The target is a tail assembly chaperone from an unclassified Caudoviricetes virus, possibly a single domain of that protein.

Target sequence: MKEAIEAALQEHQRKTGIRDLRQHCTCGWKSEPAGDGFIQHQAERVHGQLWPAAADAIERAAKALCAFEFPEVPPSYAWGVQFEDGQNHYREMVGTVIQALTNQAGQS

Starting binder sequence: SEREAMAAIAAFLESASRPEFGNRLAGASPEEMVREAREKVGPLVPVSDEMLREGVALYLEARTVRELLRLWDERRAQ

A model of the two together, with the target as the first chain:
Amino acid sequence: MKEAIEAALQEHQRKTGIRDLRQHCTCGWKSEPAGDGFIQHQAERVHGQLWPAAADAIERAAKALCAFEFPEVPPSYAWGVQFEDGQNHYREMVGTVIQALTNQAGQS
Amino acid sequence: SEREAMAAIAAFLESASRPEFGNRLAGASPEEMVREAREKVGPLVPVSDEMLREGVALYLEARTVRELLRLWDERRAQ
Repeated sequence: MKEAIEAALQEHQRKTGIRDLRQHCTCGWKSEPAGDGFIQHQAERVHGQLWPAAADAIERAAKALCAFEFPEVPPSYAWGVQFEDGQNHYREMVGTVIQALTNQAGQS
Repeated sequence: SEREAMAAIAAFLESASRPEFGNRLAGASPEEMVREAREKVGPLVPVSDEMLREGVALYLEARTVRELLRLWDERRAQ
């Protein structure tokens, strides 16, 4: 997660020295003349690069919850014996926890 | 190992019997439970028909992985 954020920030840095009254990003993005929005552009790109990493984290967390519920069972077997409905149940549990944490942190 | 295989069978039976996990074994006969367990567990770990039948029989007495394995360990100690 941290590495993905760092990579996105490195790819989307403020570019200066161009005299067209626009904000510029090293990736090629630019604002309207006399416009703003570089921070929002940067945030949107970082957010977009985090989505695949978040999906992987949800999957790993779901497998960990399954393993936690069946501690007597090798983790790969505990996950492997689940039908898709069972696996989705664990994914939904993880999603609910993440949503609760994100909603509270995202409130203004 | 045989204990790991029995643990996988038990995990399948407990999971498949839960309503929140799709209720796949609701009303299933012991023979249907053996068939479903073979299909789901067999690709993960070698299981014999004897192990599958033993696991289903123990599951009818014990509804959790922990209790099923406890009974299985007790029977092997005799």

Every structure and binding outcome described here comes from computer prediction rather than from measurement.

## Variant 1

The binder swaps K40->N + V45->F are predicted to destabilize the complex severely. In the starting design, K40 on helix 2 lies against the target's V81 and F83 and hydrogen-bonds to the backbone of Q82, while loop residue V45 touches the target's Y77. The variant cannot be placed reliably on the target, so its contacts are unknown and neither swap can be singled out. The starting design remains the current lead.

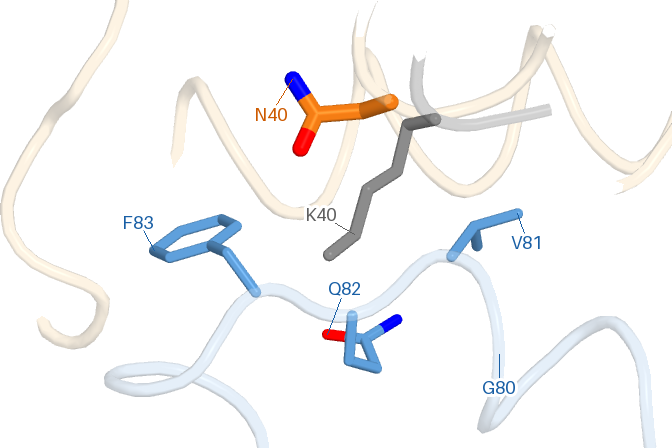
K40->N near the target's G80, V81, Q82 and F83, with the old side chain in gray, the new one in orange and target residues in blue. The close-ups each come from a single predicted structure, whose polar contacts are dashed; a bond that most other predictions lack is treated as absent in the text.

## Variant 2

L69->F, on the binder's helix 4, is expected to hurt. Leucine and phenylalanine both rest against the target's E72, which the binder's V65 now reaches too. These contacts do not explain the setback, though an aromatic ring may have little to gain beside an acidic side chain.

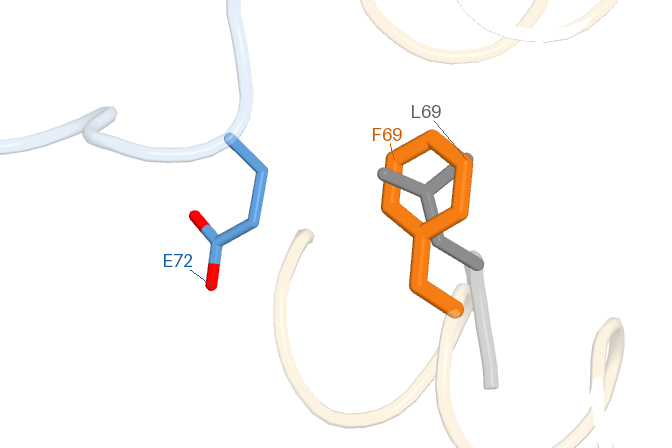
L69->F beside the target's E72.

## Variant 3

Predicted binding is essentially unchanged by E36->D on helix 2. The glutamate only grazes the target's F83, and the shorter aspartate makes no lasting contact. The charge is preserved and there is little to lose, so the position appears peripheral. The swap is not kept.

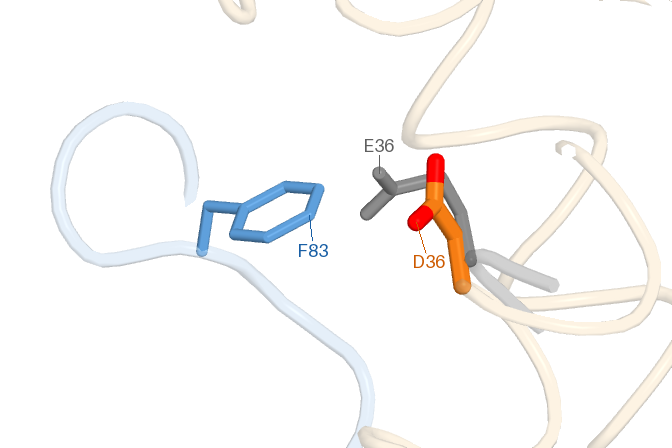
E36->D with the target's F83.

## Variant 4

A8->L + E14->Y, both on helix 1, is predicted to diminish binding sharply. Alanine 8 touches the target's Y77, and leucine extends to V73 and V81 as well. Tyrosine 14 loses the glutamate's contact with the target's F70.

Elsewhere, the binder's A7 and V65 pick up the target's E72, and A16 picks up F83, but E4 leaves P74, and A7 and A11 leave V73. The pattern suggests that the helix has shifted, perhaps to accommodate leucine. A larger side chain can reach more neighbors while the overall fit deteriorates.

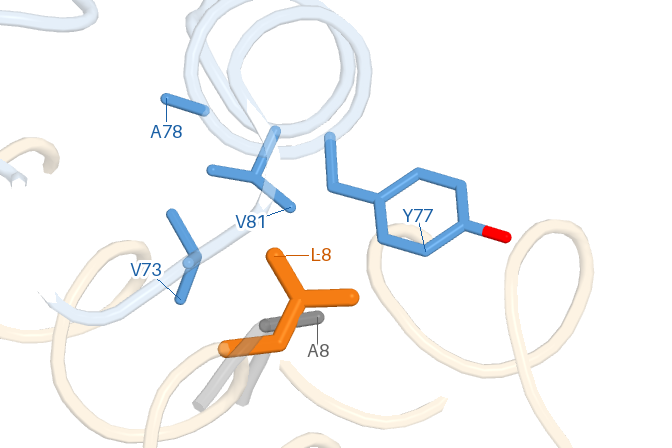
A8->L among the target's V73, Y77, A78 and V81.

## Variant 5

The pair A8->V + R18->Y is expected to hurt. Valine keeps alanine's contact with the target's Y77, but the binder's A7 loses V73 while V65 gains E72. In the loop after helix 1, R18 forms a salt bridge with the target's E69, whereas tyrosine merely brushes E69 and F70. The cost could come from losing that polar partnership, from crowding a branched side chain into the helix face, or from both.

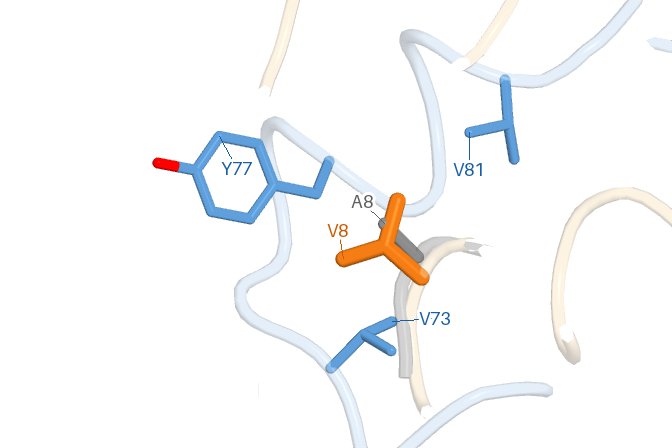
A8->V near the target's V73, Y77 and V81.

## Variant 6

Reversing a loop charge with E20->K is expected neither to help nor to hurt. Both side chains lie against the target's H89. That contact probably depends on the carbon stretch they share more than on the charged tip. The starting design is still the current lead.

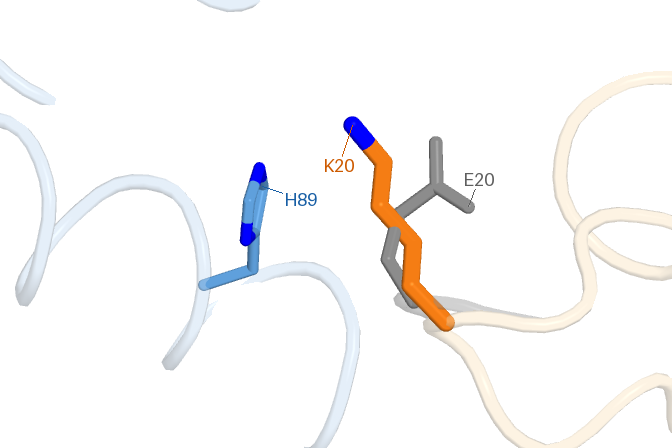
E20->K next to the target's H89.

## Variant 7

F21->K, in the same loop, is predicted to stabilize the complex. Phenylalanine rests against the target's G86, H89 and Y90. Lysine keeps these contacts and adds a salt bridge to the target's E69 and hydrogen bonds to Q82 and Y90.

Lysine seems suited to both sides of this site: its carbon chain covers the surface, and its amino group serves polar partners that a phenyl ring cannot. The gain comes even though the binder's E14 now sits near the like-charged E69 of the target. This variant becomes the current lead.

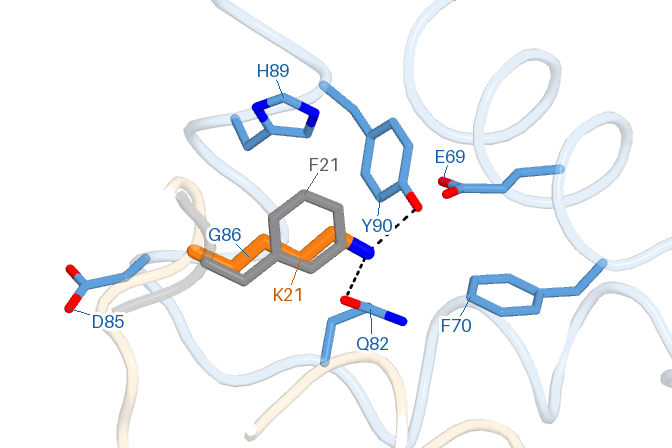
F21->K amid the target's E69, F70, Q82, D85, G86, H89 and Y90.

## Variant 8

Applied to the current lead, E36->D again leaves predicted binding about level. As before, shortening the side chain removes only a glancing contact with the target's F83, and the swap is set aside.

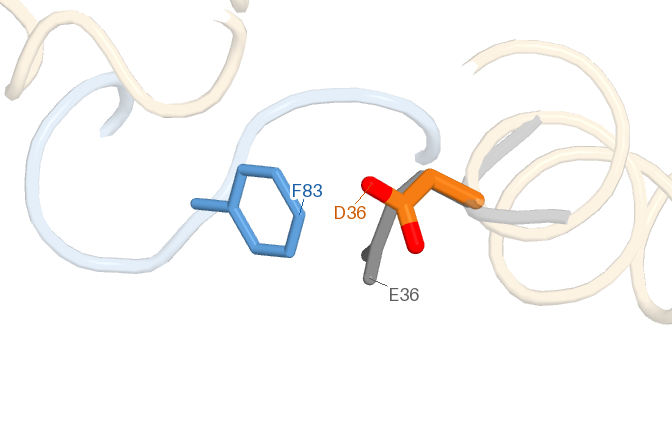
E36->D in the K21 design, with the target's F83.

## Variant 9

On helix 4, R66->S has no appreciable effect on the predicted stability of the complex. Arginine's salt bridge with the target's E72 gives way to a hydrogen bond from serine. A neutral partner apparently serves this glutamate about as well as a charged one. The current lead retains R66.

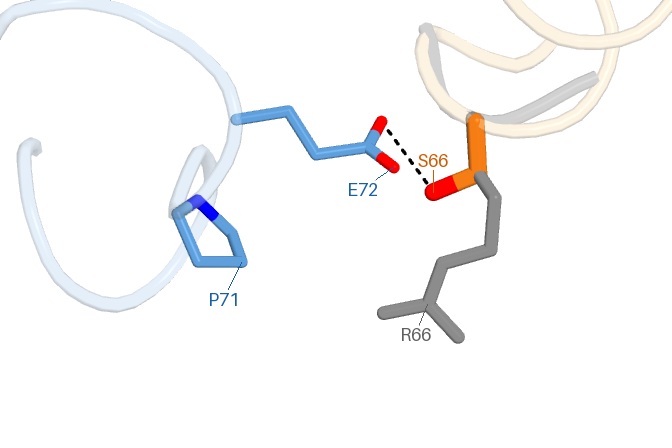
R66->S beside the target's P71 and E72.

## Variant 10

Trimming side chains with A11->G + V45->A is predicted to diminish binding. In the current lead, A11 on helix 1 fits against the target's F70 and V73, while glycine only skims V73 and V81. Alanine 45 still touches the target's Y77, as valine does.

The binder's V65 gains the target's V73 and E14 moves clear of E69, but this does not compensate. Both swaps remove nonpolar surface, and glycine also tends to weaken helices, so either could contribute.

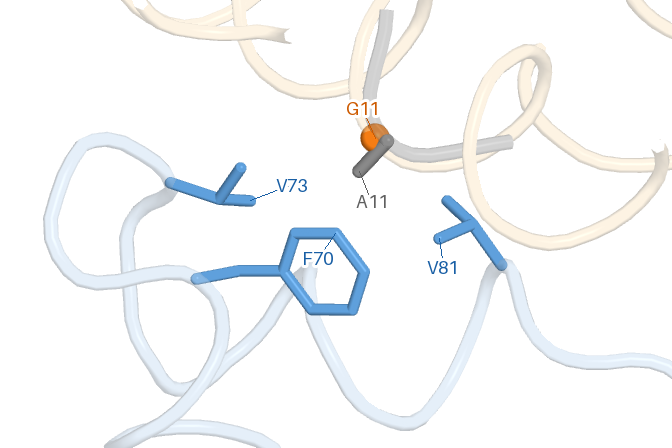
A11->G facing the target's F70, V73 and V81.

## Variant 11

S15->Q + L44->F is expected to hurt badly. Serine 15, on helix 1, hydrogen-bonds to the target's Q82. Glutamine instead leans on Q82 and bonds to the backbone of V81. On helix 2, L44 spans the target's Y77, G80 and V81, but phenylalanine misses V81.

The binder's E14 is no longer close to the target's E69, yet the variant still falls far behind. Both new side chains are larger and may fit poorly where the originals sit snugly.

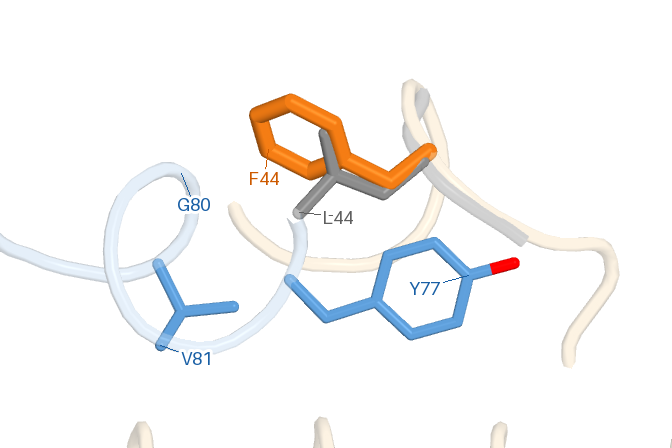
L44->F against the target's Y77, G80 and V81.

## Variant 12

Together, the helix 2 swaps K40->T + L44->Y are predicted to destabilize the complex. Threonine keeps lysine's contact with the target's V81 but does not reach F83. Tyrosine touches G80 and hydrogen-bonds to its backbone, giving up leucine's contacts with Y77 and V81.

The binder's V41 picks up the target's V81, and K21 picks up F83 but loses its salt bridge to E69. The new hydrogen bond appears to be poor payment for the lost packing and charge pair.

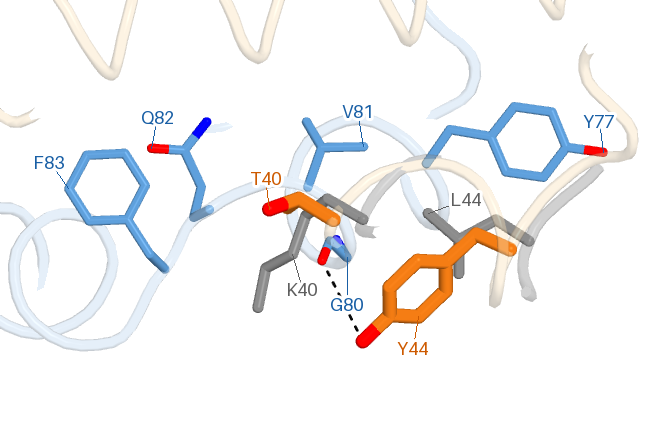
L44->Y + K40->T along the target's Y77, G80, V81, Q82 and F83.

## Variant 13

E4->D, near the start of helix 1, makes little difference to predicted binding. Glutamate touches the target's P74, and aspartate touches both P74 and Y77. Either acid seems acceptable here, and the added contact brings no clear benefit. The current lead stands.

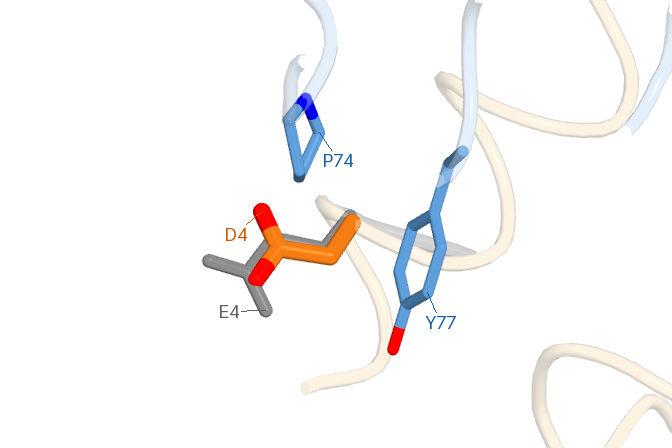
E4->D by the target's P74 and Y77.

## Variant 14

Binding is predicted to diminish with A7->K + K21->M. On helix 1, lysine keeps alanine's contact with the target's V73, and also lies along E72 and hydrogen-bonds to its backbone. Methionine 21 still covers the target's G86, H89 and Y90, but the links to E69, Q82 and the Y90 hydroxyl disappear.

Meanwhile the binder's E4 and L69 lose the target's P74 and E72 respectively, V65 gains V73, and E14 leaves the vicinity of E69. Lysine 7 may share the blame, but the result agrees with variant 7: position 21 seems to benefit from a charged tip.

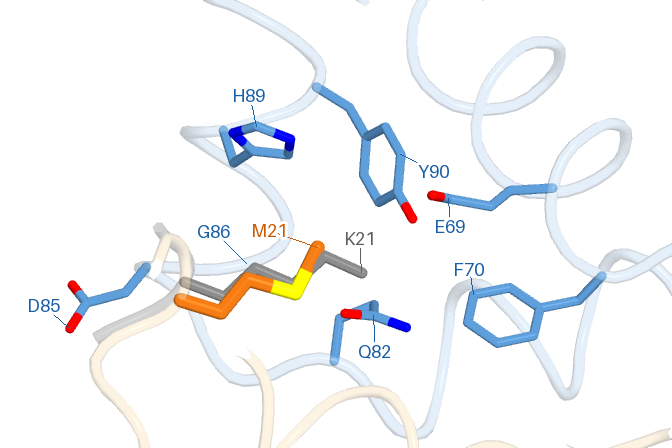
K21->M amid the target's E69, F70, Q82, D85, G86, H89 and Y90.

## Variant 15

A7->L + E14->R is predicted to destabilize the complex greatly. Leucine spreads from alanine's partner, the target's V73, onto E72 and P74. Arginine retains the contact with the target's F70 and removes the like-charge pairing with E69, but forms no salt bridge.

Losses appear across the interface, as the binder's E4, E20 and V45 part from the target's P74, H89 and Y77 respectively. Bulk at position 7 may tilt the binder, though arginine's role cannot be separated out.

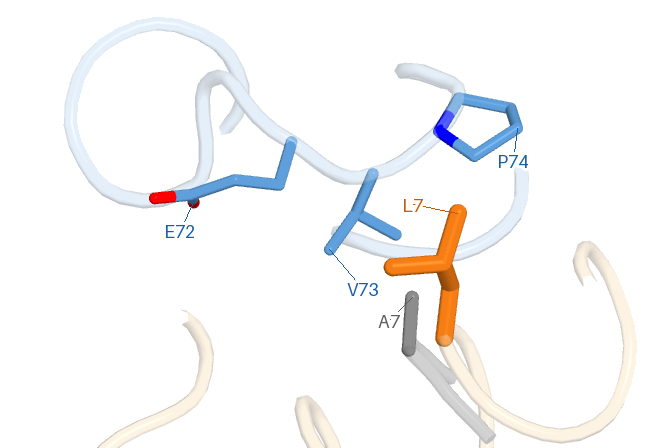
A7->L against the target's E72, V73 and P74.

## Variant 16

The loop swap R63->G is expected to be neutral. Neither arginine nor glycine makes a persistent contact with the target, which probably explains why so drastic a change matters so little. It is not carried forward.

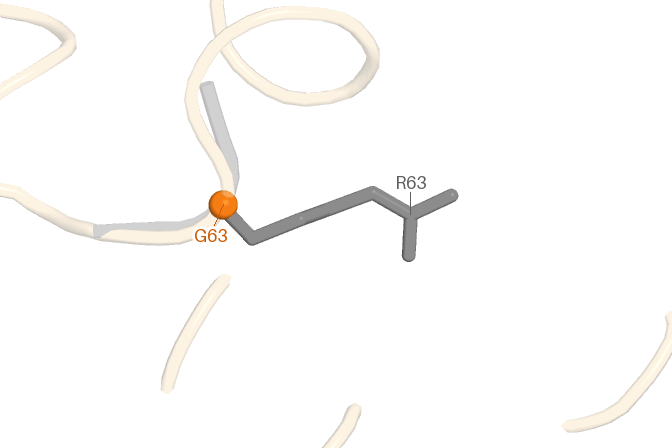
R63->G, with no target residue close enough to be drawn.

## Variant 17

On its own, S15->Y is predicted to diminish binding steeply. Tyrosine replaces serine's hydrogen bond to the target's Q82 with contacts to V81, Q82, F83 and G86 and a bond to the F83 backbone.

The binder's K21, however, loses its salt bridge to the target's E69 and its hydrogen bond to Y90, and E14 also draws away from E69. The ring probably intrudes on the space that these polar links need. Together with variant 11, this argues for a small residue at position 15.

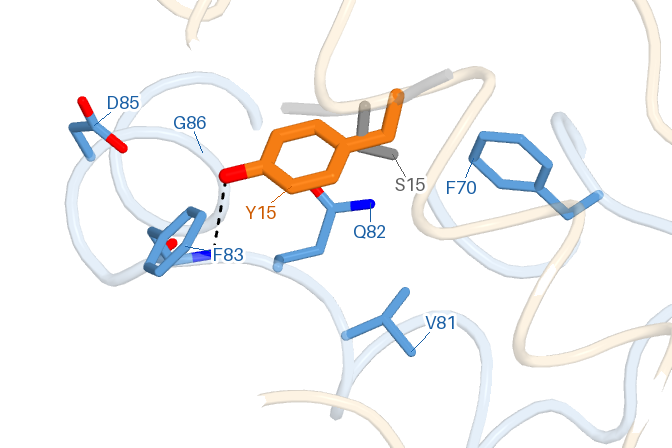
S15->Y among the target's F70, V81, Q82, F83, D85 and G86.

## Variant 18

R18->Q + K40->Y is predicted to boost binding. Glutamine replaces arginine's salt bridge to the target's E69 with a hydrogen bond. Tyrosine touches the target's V81 and F83, as lysine does. The binder's K21 also gains F83, while L69 loses the target's E72.

An aromatic ring plausibly suits the hydrophobic V81 and F83 better than lysine, and E69 may need no second positive partner with K21 present. Neither swap is tested alone, so the credit belongs to the pair. This variant becomes the current lead.

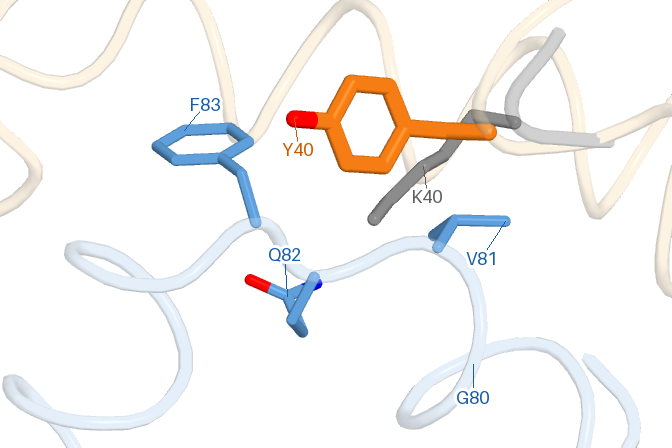
K40->Y over the target's G80, V81, Q82 and F83.

## Variant 19

R24->K + L44->E is expected to hurt considerably. At loop position 24, lysine preserves arginine's contact with the target's F83. Glutamate 44 keeps only G80, abandoning leucine's contacts with Y77 and V81.

The binder's V41 and V65 gain the target's V81 and E72 respectively, but A11 loses V73 and Y40 loses V81. Placing a charge on a hydrophobic patch is the likelier cause, since the other swap is conservative. The current lead is unchanged.

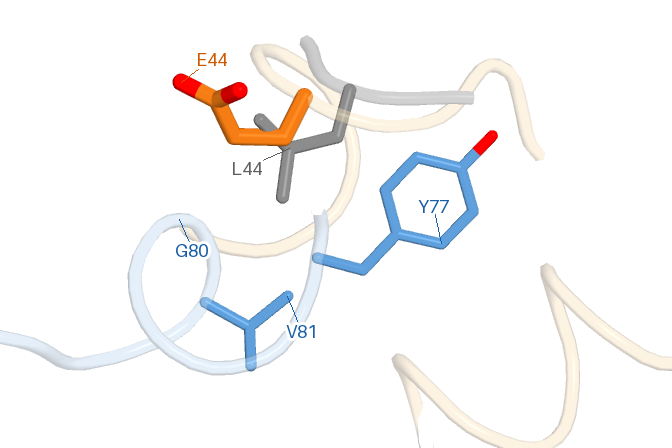
L44->E facing the target's Y77, G80 and V81.

## The resulting design

The best design overall is variant 18, which carries R18->Q + F21->K + K40->Y. It is predicted to bind far better than the starting design, and its interface is modelled with confidence.

Final binder sequence: SEREAMAAIAAFLESASQPEKGNRLAGASPEEMVREAREYVGPLVPVSDEMLREGVALYLEARTVRELLRLWDERRAQ

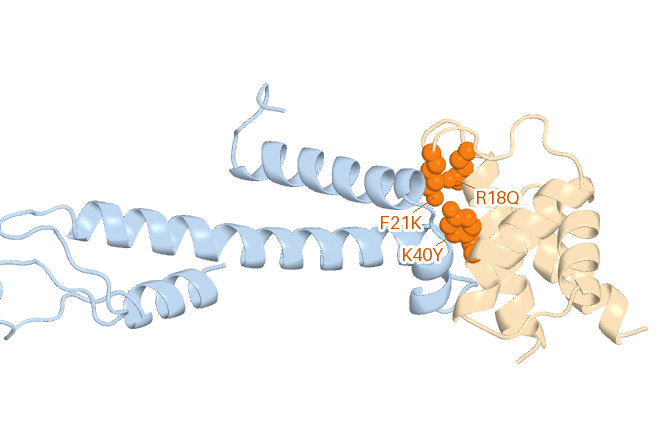
The whole final complex, with the target in pale blue, the binder in pale orange and side chains that differ from the start as orange spheres.

## What this target wants

The predictions favor a close nonpolar fit over the target's F70, V73, Y77, V81 and F83. The binder's helix 1 supplies it through A7, A8, A11 and F12, supported by Y40, L44 and V45. Alanine is favored at 7, 8 and 11, and leucine at 44. Variants that enlarge 7 or 8, put glycine at 11, or make 44 aromatic or acidic all score poorly in prediction, although each includes a second swap.

Around the target's E69, Q82 and Y90, the predictions favor precise polar contacts, and here single swaps give the clearest evidence. Binder position 21 benefits from lysine's long chain and positive tip, while 15 does best as a small hydrogen-bonding serine. Glutamine at 18 and tyrosine at 40 are favored as a pair.

Binder positions 4, 20, 36, 63 and 66 tolerate the swaps tried, whereas 69 prefers leucine to phenylalanine. Above all, the predictions argue against bulk that wins local contacts at the cost of the binder's overall seating or K21's polar links.